Engineer: The target is a DUF2169 domain-containing protein from Reyranella sp., possibly just one domain of it: MIKKAILAPRNSQIVICDPGHEVEVPRWKRNANHASTDTCILMGCLMDADGPTHFKLGEIDEVDPGRPPAFQGELKTPTRKIALESVDGHTVLDAPVPHERTMIRVWTNHEREPDEVIVGFE

The starting nanobody is: QVQLVESGGGLVRPGGSLRLSCAASGSNFSTYIMGWYRQAPGKQRELVARISITGQPLYADSVKGRFTISRDNAKNAVYLQMNSLKPEDTAVYYCNAKTLLYGYSNYWGQGTQVTVSS

Co-folded model of the target and the binder:
Amino acid sequence: MIKKAILAPRNSQIVICDPGHEVEVPRWKRNANHASTDTCILMGCLMDADGPTHFKLGEIDEVDPGRPPAFQGELKTPTRKIALESVDGHTVLDAPVPHERTMIRVWTNHEREPDEVIVGFE
Amino acid sequence: QVQLVESGGGLVRPGGSLRLSCAASGSNFSTYIMGWYRQAPGKQRELVARISITGQPLYADSVKGRFTISRDNAKNAVYLQMNSLKPEDTAVYYCNAKTLLYGYSNYWGQGTQVTVSS
């Protein structure tokens, strides 16, 4: 199943994590468009004042747009859930995942300030 | 900079109710995501309930329909109403405050014991 949302997230970023588990929030490096720990991925997107970002969440096989991902890494998912959350703590999109560790790939349409963010899990 | 004090824990029979309170000191309470976590003996600390800056709750599956989280920004407080308590709810319950708006900050209370037993 593929889930979609359109919004302009506060601080122009989205959080990818298991919402039922404590996360270690990464520190941004200068000029980076993403940051990660084993429990938390931050992705930058279009400045919230400049318009909305289009988000998609689904299994990698269903959402892969046929181009290299901007980010790939394993996320701890001990409650077998994945969510895209705003920095306010709102759930934007969520999905069940089968394992307590989940491969995540993220595709964007620009290296800076993307307005399309596709999140794939397997 | 932020101090959290839990209250309302105690001993209760199965099927009973308790209301936990967390009083927060410090400025900018309204910018924190507030939460209740619990840790039972021999287990890792787990989320029970969380409430966003704007009041959206999130619950662990094990407590959905039985527990209700709420916040009162005027009183700098967050609450957990726990109904239909079960022995597996026995744990130390911790209040948590975190924010990502102005850099990452994360604060914990010292915990309050909840025991559900005959």
């Amino acid at each position: 199943m593929i889930k979609k949302a359109i919004l302009a997230p506060r601080n122009s970023q989205i959080v990818i994590c298991d919402p039922g588990h404590e996360v270690e929030v990464p520190r941004w490096k200068r000029n980076a468009n993403h940051a990660s720990t084993d429990t938390c991925i931050l992705m930058g997107c279009l400045m919230d004042a400049d318009g909305p970002t289009h988000f998609k969440l689904g299994e990698i096989d269903e959402v892969d747009p046929g181009r290299p991902p901007a980010f790939q890494g394993e996320l701890k998912t001990p409650t077998r859930k994945i969510a895209l959350e705003s920095v306010d703590g709102h759930t934007v999109l969520d999905a069940p995942v089968p394992h307590e560790r989940t491969m995540i790939r993220v595709w964007t349409n620009h290296e800076r300030e993307p307005d399309e963010v596709i999140v794939g899990f397997e | 900079q932020v101090q959290l004090v839990e209250s309302g824990g105690g001993l209760v029979r199965p099927g009973g109710s308790l209301r936990l309170s967390c009083a927060a000191s410090g400025s900018n309470f309204s910018t924190y995501i507030m939460g209740w976590y619990r840790q039972a003996p021999g287990k890792q600390r787990e989320l029970v309930a969380r409430i966003s800056i704007t009041g959206q709750p999130l619950y662990a599956d094990s407590v959905k329909g039985r527990f209700t989280i709420s916040r009162d920004n005027a009183k700098n407080a967050v609450y957990l109403q726990m109904n239909s308590l079960k022995p597996e709810d026995t744990a130390v319950y911790y209040c948590n405050a975190k924010t990502l708006l102005y850099g990452y900050s994360n604060y914990w209370g010292q915990g309050t014991q909840v025991t559900v037993s005959s």

How does it sit?

Analyst: Structures and outcomes alike are computed predictions, not measurements. Numbering runs sequentially along each chain, without an antibody scheme. The binder's CDR2 lies against the target's D88 to H90 loop, and its R50 forms a salt bridge with target E85. CDR3 covers target R10, N11, V25 and V87, while framework residues Y37, R45 and W108 surround target E22.

Engineer: Take L101F. The leucine rests against target R10, and its backbone hydrogen bonds to N11.

Analyst: Predicted binding is reduced. Phenylalanine still meets R10, but binder positions 100 and 101 both lose their backbone bonds to N11. The ring may fit poorly enough to shift the loop.

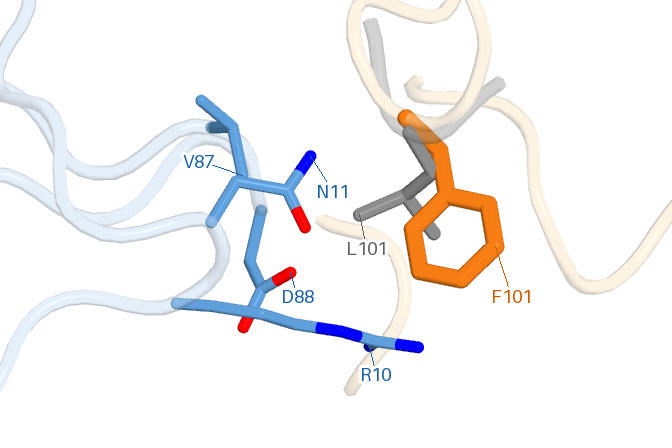
L101F, with the old side chain gray, the new one orange, and target R10, N11, V87 and D88 blue. Each close-up shows one of several predicted models, with close polar atoms joined by dashes; the discussion ignores those that don't recur across predictions.

Engineer: What about I53K? The isoleucine lies against target D88, and their backbones share a hydrogen bond.

Analyst: It is predicted to be very harmful, leaving no reliable placement for the binder. Despite the nearby acid, a long, positive side chain may not fit where the backbones approach so closely.

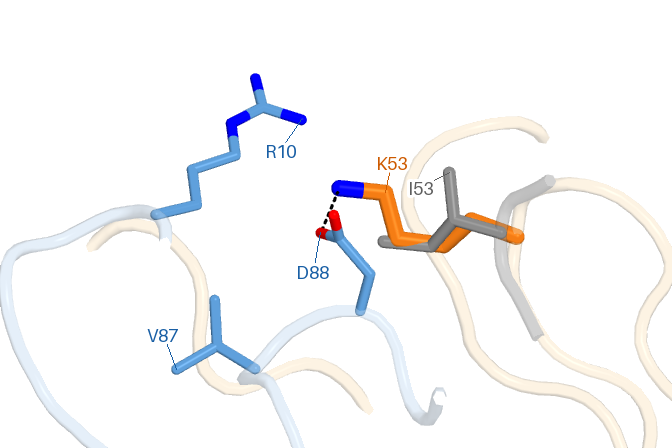
I53K beside target R10, V87 and D88.

Engineer: And N28S, P57T and T99S together? None of those positions steadily touches the target.

Analyst: Predicted binding is essentially unchanged, so the parent sequence stays. The new residues make no steady contact either. Target H90 trades hydrogen bonds with binder S52 and T54 for one with Q56.

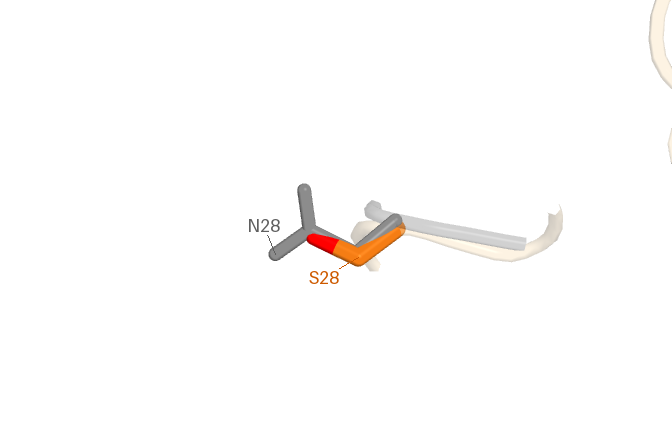
N28S, with no target residue near enough to draw.

Engineer: How does Y104G fare? The tyrosine leans on target V25.

Analyst: This replacement is predicted to be harmful. Glycine only grazes V25, and the binder loses L100's bond to target N11 and L101's contact with R10. The ring probably both covers the valine and steadies CDR3.

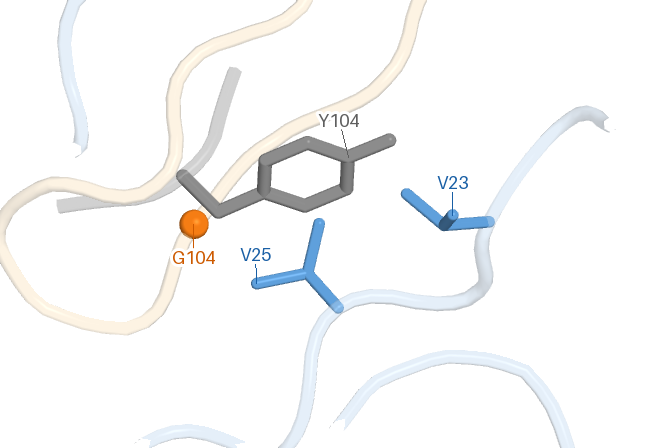
Y104G near target V23 and V25.

Engineer: What does I53T do, at the isoleucine against target D88?

Analyst: Predicted binding is improved, and this candidate becomes the parent sequence. Threonine keeps the packing and the backbone bond while adding a hydrogen bond to D88. A compact side chain with a hydroxyl seems well matched to the aspartate.

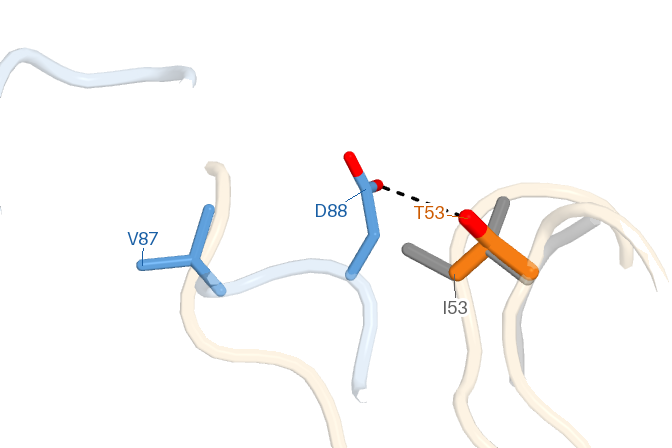
I53T beside target V87 and D88.

Engineer: Consider L58F, where the leucine now just brushes target P19 and T91.

Analyst: It reduces predicted binding. Phenylalanine settles against target P19 and G20, while binder R50 switches its hydrogen bond from the backbone of target G89 to that of P19. Why the added packing fails to help is unclear.

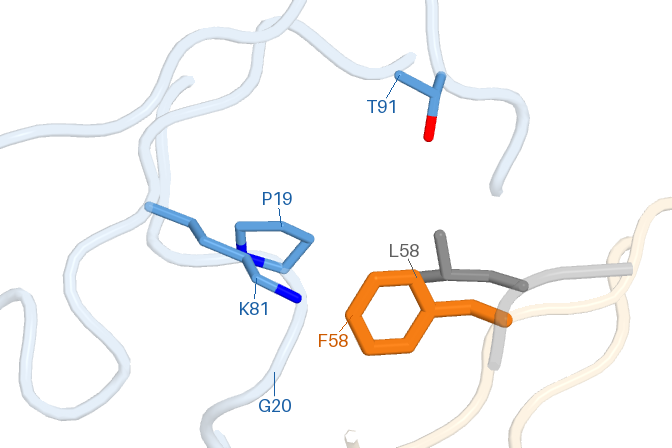
L58F among target P19, G20, K81 and T91.

Engineer: What about N28S, K98R and Y102G? None of the old residues has a steady target contact.

Analyst: The combination is predicted to be helpful, and all three enter the parent sequence. R98 reaches target V23 and forms a salt bridge with E85, while S28 and G102 make no steady contact. Binder L100 gains target L42 and Y104 bonds to target Q13, though binder D61 loses its salt bridge with target K81. Arginine is a plausible contributor, but no candidate isolates it.

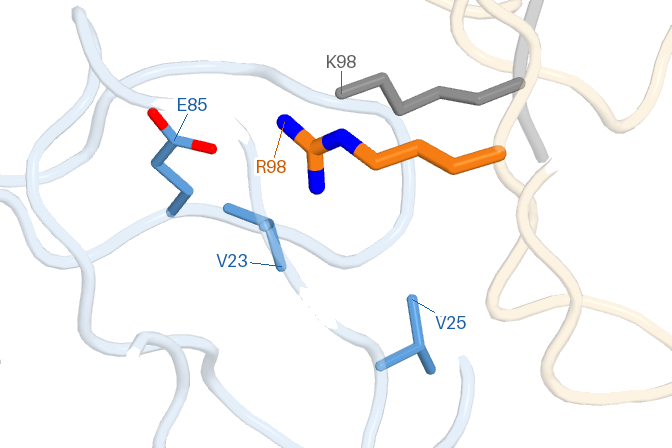
K98R near target V23, V25 and E85.

Engineer: Binder L101 now touches target R10, N11 and V87. What happens with L101A?

Analyst: Predicted binding is sharply reduced, and no dependable complex emerges. Alanine is probably too short to cover that surface.

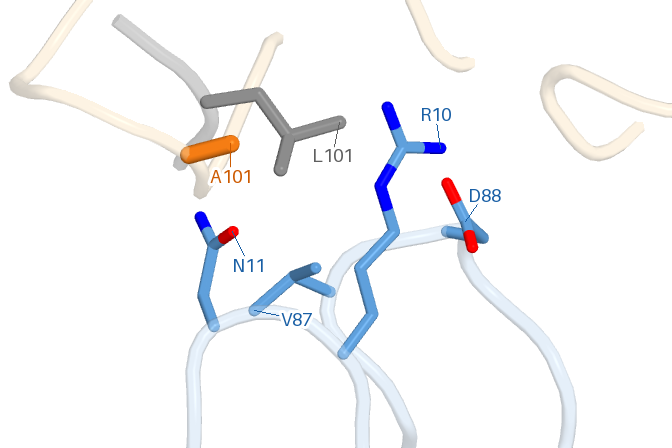
L101A near target R10, N11, V87 and D88.

Engineer: And L101D, replacing the same leucine beside target R10?

Analyst: That is also predicted to be very harmful, with the binder's position uncertain. Aspartate could in principle pair with R10, but it brings charge near target V87 and D88. With phenylalanine and alanine also faring worse, the site appears to prefer leucine's size and nonpolar shape.

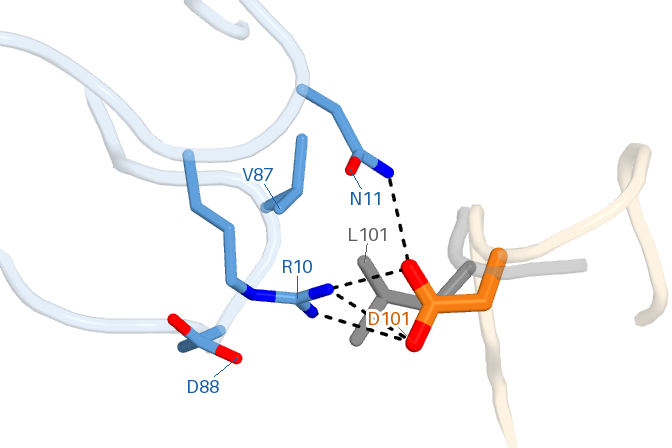
L101D near target R10, N11, V87 and D88.

Engineer: Take R50S, T53I and L100I. R50 pairs with target E85 and bonds to the P19 and G89 backbones. T53 bonds to target D88, and L100 contacts target N11, V25, L42 and V87.

Analyst: Together they greatly reduce predicted binding, and the binder has no convincing pose. Removing the arginine's charge and the threonine's hydroxyl is likely costly, but the three effects cannot be separated.

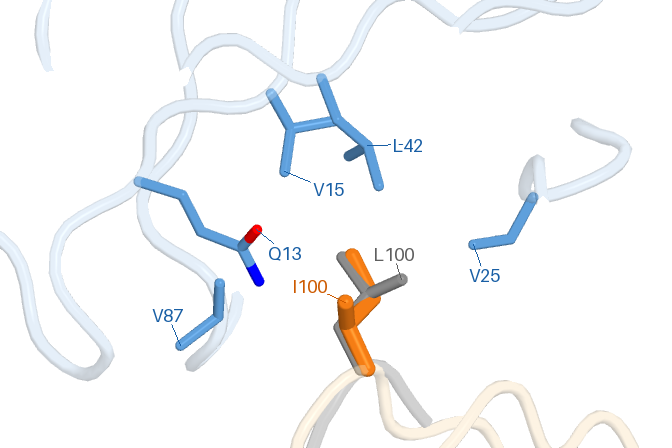
L100I among target Q13, V15, V25, L42 and V87.

Engineer: What about L100W alone? The leucine sits on target V25, L42 and V87, with a backbone bond to N11.

Analyst: It is predicted to be harmless, with no real gain, so the parent sequence keeps leucine. Tryptophan adds target V15, V23, P26 and C40 but gives up V25 and the N11 bond. Those changes may cancel.

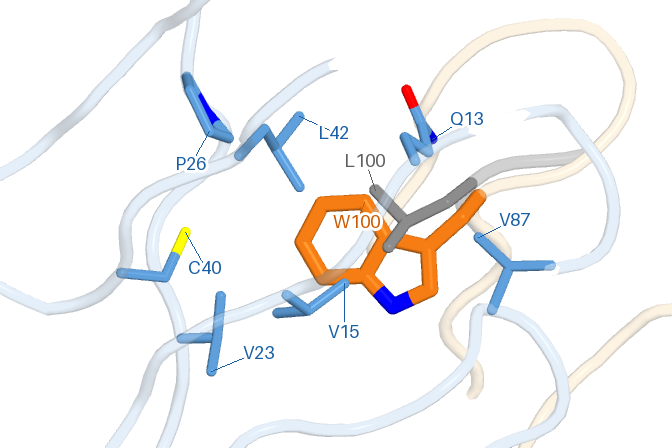
L100W among target V15, V23, P26, C40, L42 and V87.

Engineer: And L100Y, starting from those same leucine contacts?

Analyst: Here predicted binding is improved, and Y100 joins the parent sequence. Tyrosine retains all of leucine's contacts and adds target V15, while binder Y104 gains a hydrogen bond to target N11. This ring seems to fill the hydrophobic patch more fully without displacing the backbone.

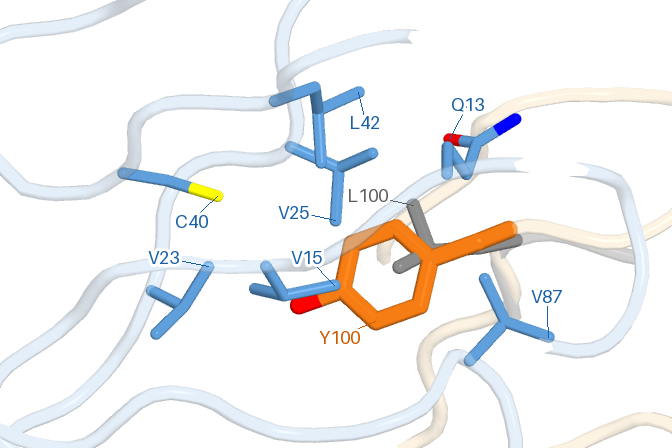
L100Y among target V15, V25, L42 and V87.

Engineer: How about I33R in CDR1? The isoleucine lies against target D88 and G89.

Analyst: The replacement is predicted to be very harmful. No trustworthy pose remains to explain it, but arginine may be too long to sit against that loop, whatever its attraction to D88.

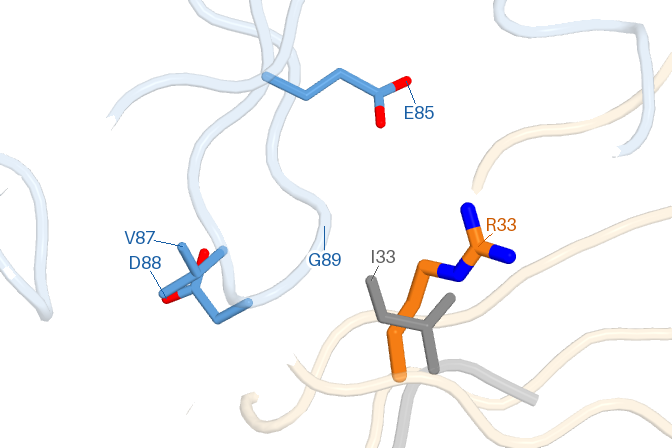
I33R near target E85, V87, D88 and G89.

Engineer: Consider R98G, S105I and N106Q. R98 now rests on target V23 and V25, S105 skims V25, and N106 bonds to the V23 backbone.

Analyst: Predicted binding is much reduced. None of the new residues holds a steady contact, and binder Y100 loses its bond to target N11 and its packing on L42. This stretch may brace CDR3, though no single replacement can be blamed.

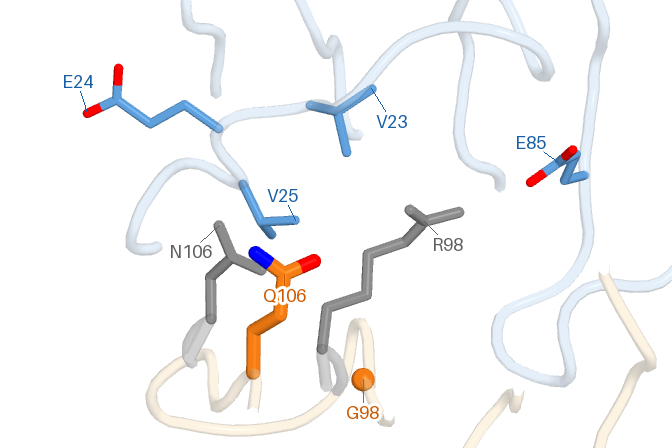
R98G and N106Q near target V23, E24, V25 and E85.

Engineer: What of T99L, Y100E and Y104R? T99 grazes target V25, and Y100 fills the hydrophobic patch. Y104 bonds to target N11 and Q13 and lies against Q13, V25, W28 and L42.

Analyst: This set is predicted to be very harmful, and the binder cannot be placed reliably. Swapping two aromatic rings for charged groups on a largely nonpolar surface is a likely cause, although the individual effects are unresolved.

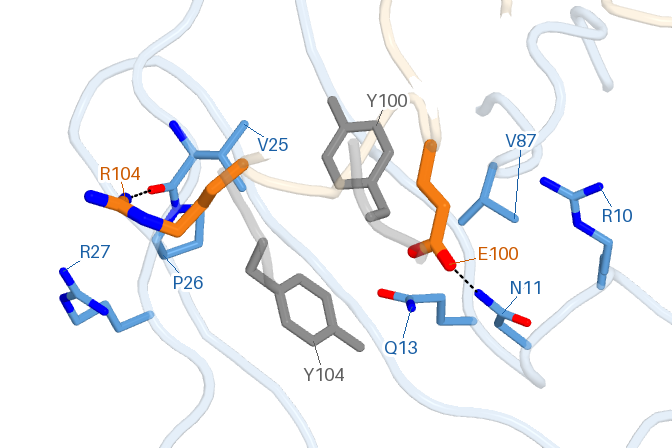
Y100E and Y104R near target N11, Q13, V25 and V87.

Engineer: And T53I, Q56E and Y100E? T53 bonds to target D88, Q56 touches target H90, and Y100 covers target V15, V25, L42 and V87.

Analyst: There is a large reduction in predicted binding, with no well-defined complex. T53I undoes an earlier gain, and glutamate at 100 would probably bury a charge, but each replacement's share is unknown.

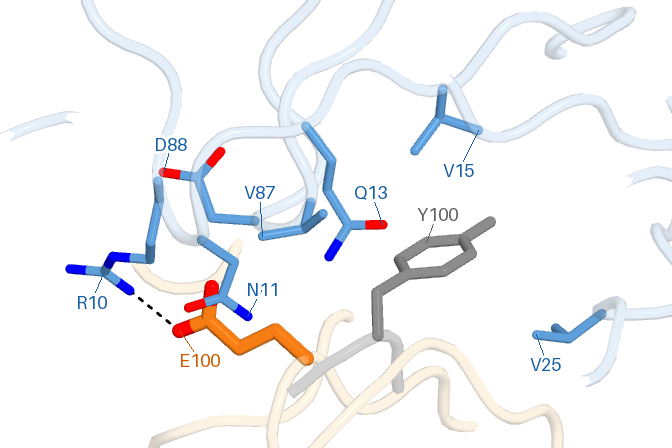
Y100E near target N11, V15, V25 and V87.

Engineer: What does Q56L do alone, at the glutamine against target H90?

Analyst: It leaves predicted binding about unchanged and is not carried forward. Leucine touches H90 too, suggesting that this contact does not need glutamine's amide.

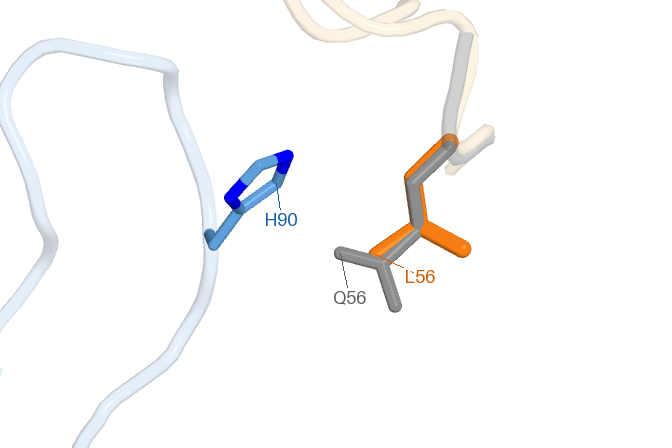
Q56L beside target H90.

Engineer: And T53R? The threonine sits against target D88, bonding through both backbone and side chain.

Analyst: Predicted binding is strongly reduced. Arginine keeps the backbone bond and packing, and forms a salt bridge with D88, but it also approaches target R10. Repulsion there, perhaps with crowding, would also fit the result for lysine.

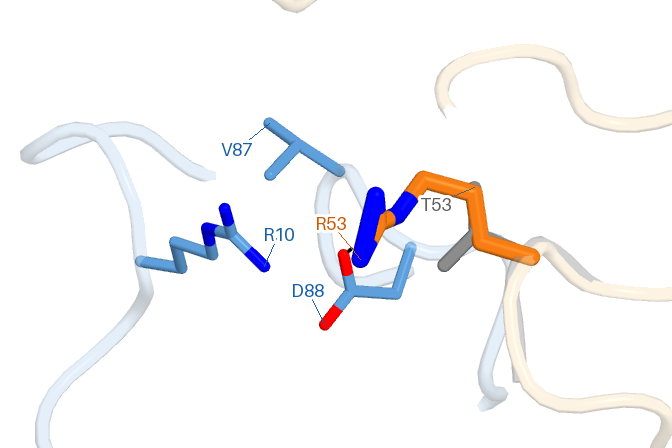
T53R beside target R10, V87 and D88.

Engineer: Which candidate is best overall?

Analyst: The one carrying N28S, I53T, K98R, L100Y and Y102G. Its predicted binding is greatly improved over the start, and its interface is modelled with confidence: QVQLVESGGGLVRPGGSLRLSCAASGSSFSTYIMGWYRQAPGKQRELVARISTTGQPLYADSVKGRFTISRDNAKNAVYLQMNSLKPEDTAVYYCNARTYLGGYSNYWGQGTQVTVSS

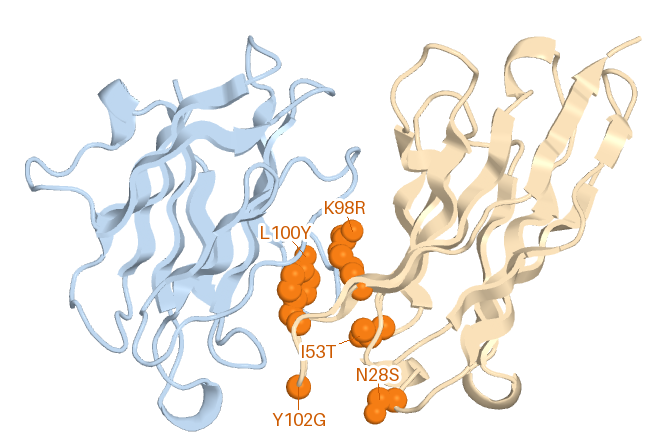
The final complex, with the target pale blue, the binder pale orange and side chains that differ from the start as orange spheres.

Engineer: What does this target want from a binder?

Analyst: The predictions favor nonpolar and aromatic coverage from CDR3, anchored by hydrogen bonds. That means tyrosine at 100 over target V15, V25, L42 and V87, leucine at 101 against target R10, and tyrosine at 104 reaching target N11 and Q13. Binder R98 and N106 along target V23 look worth keeping, although that evidence comes from combined replacements.

At the target's D88 loop, the predictions favor compact residues: threonine at binder position 53 and isoleucine at 33. Binder R50 against target E85 and the framework contacts around target E22 persist from start to finish, though neither is tested alone. Position 56 accepts glutamine or leucine.

They disfavor long, positive side chains at 33 or 53, phenylalanine at 58 or 101, alanine or aspartate at 101, glycine at 104 and probably charge at 100 or 104. A nearby opposite charge is not enough to justify a charged replacement, since the side chain must also suit the space and its other neighbours.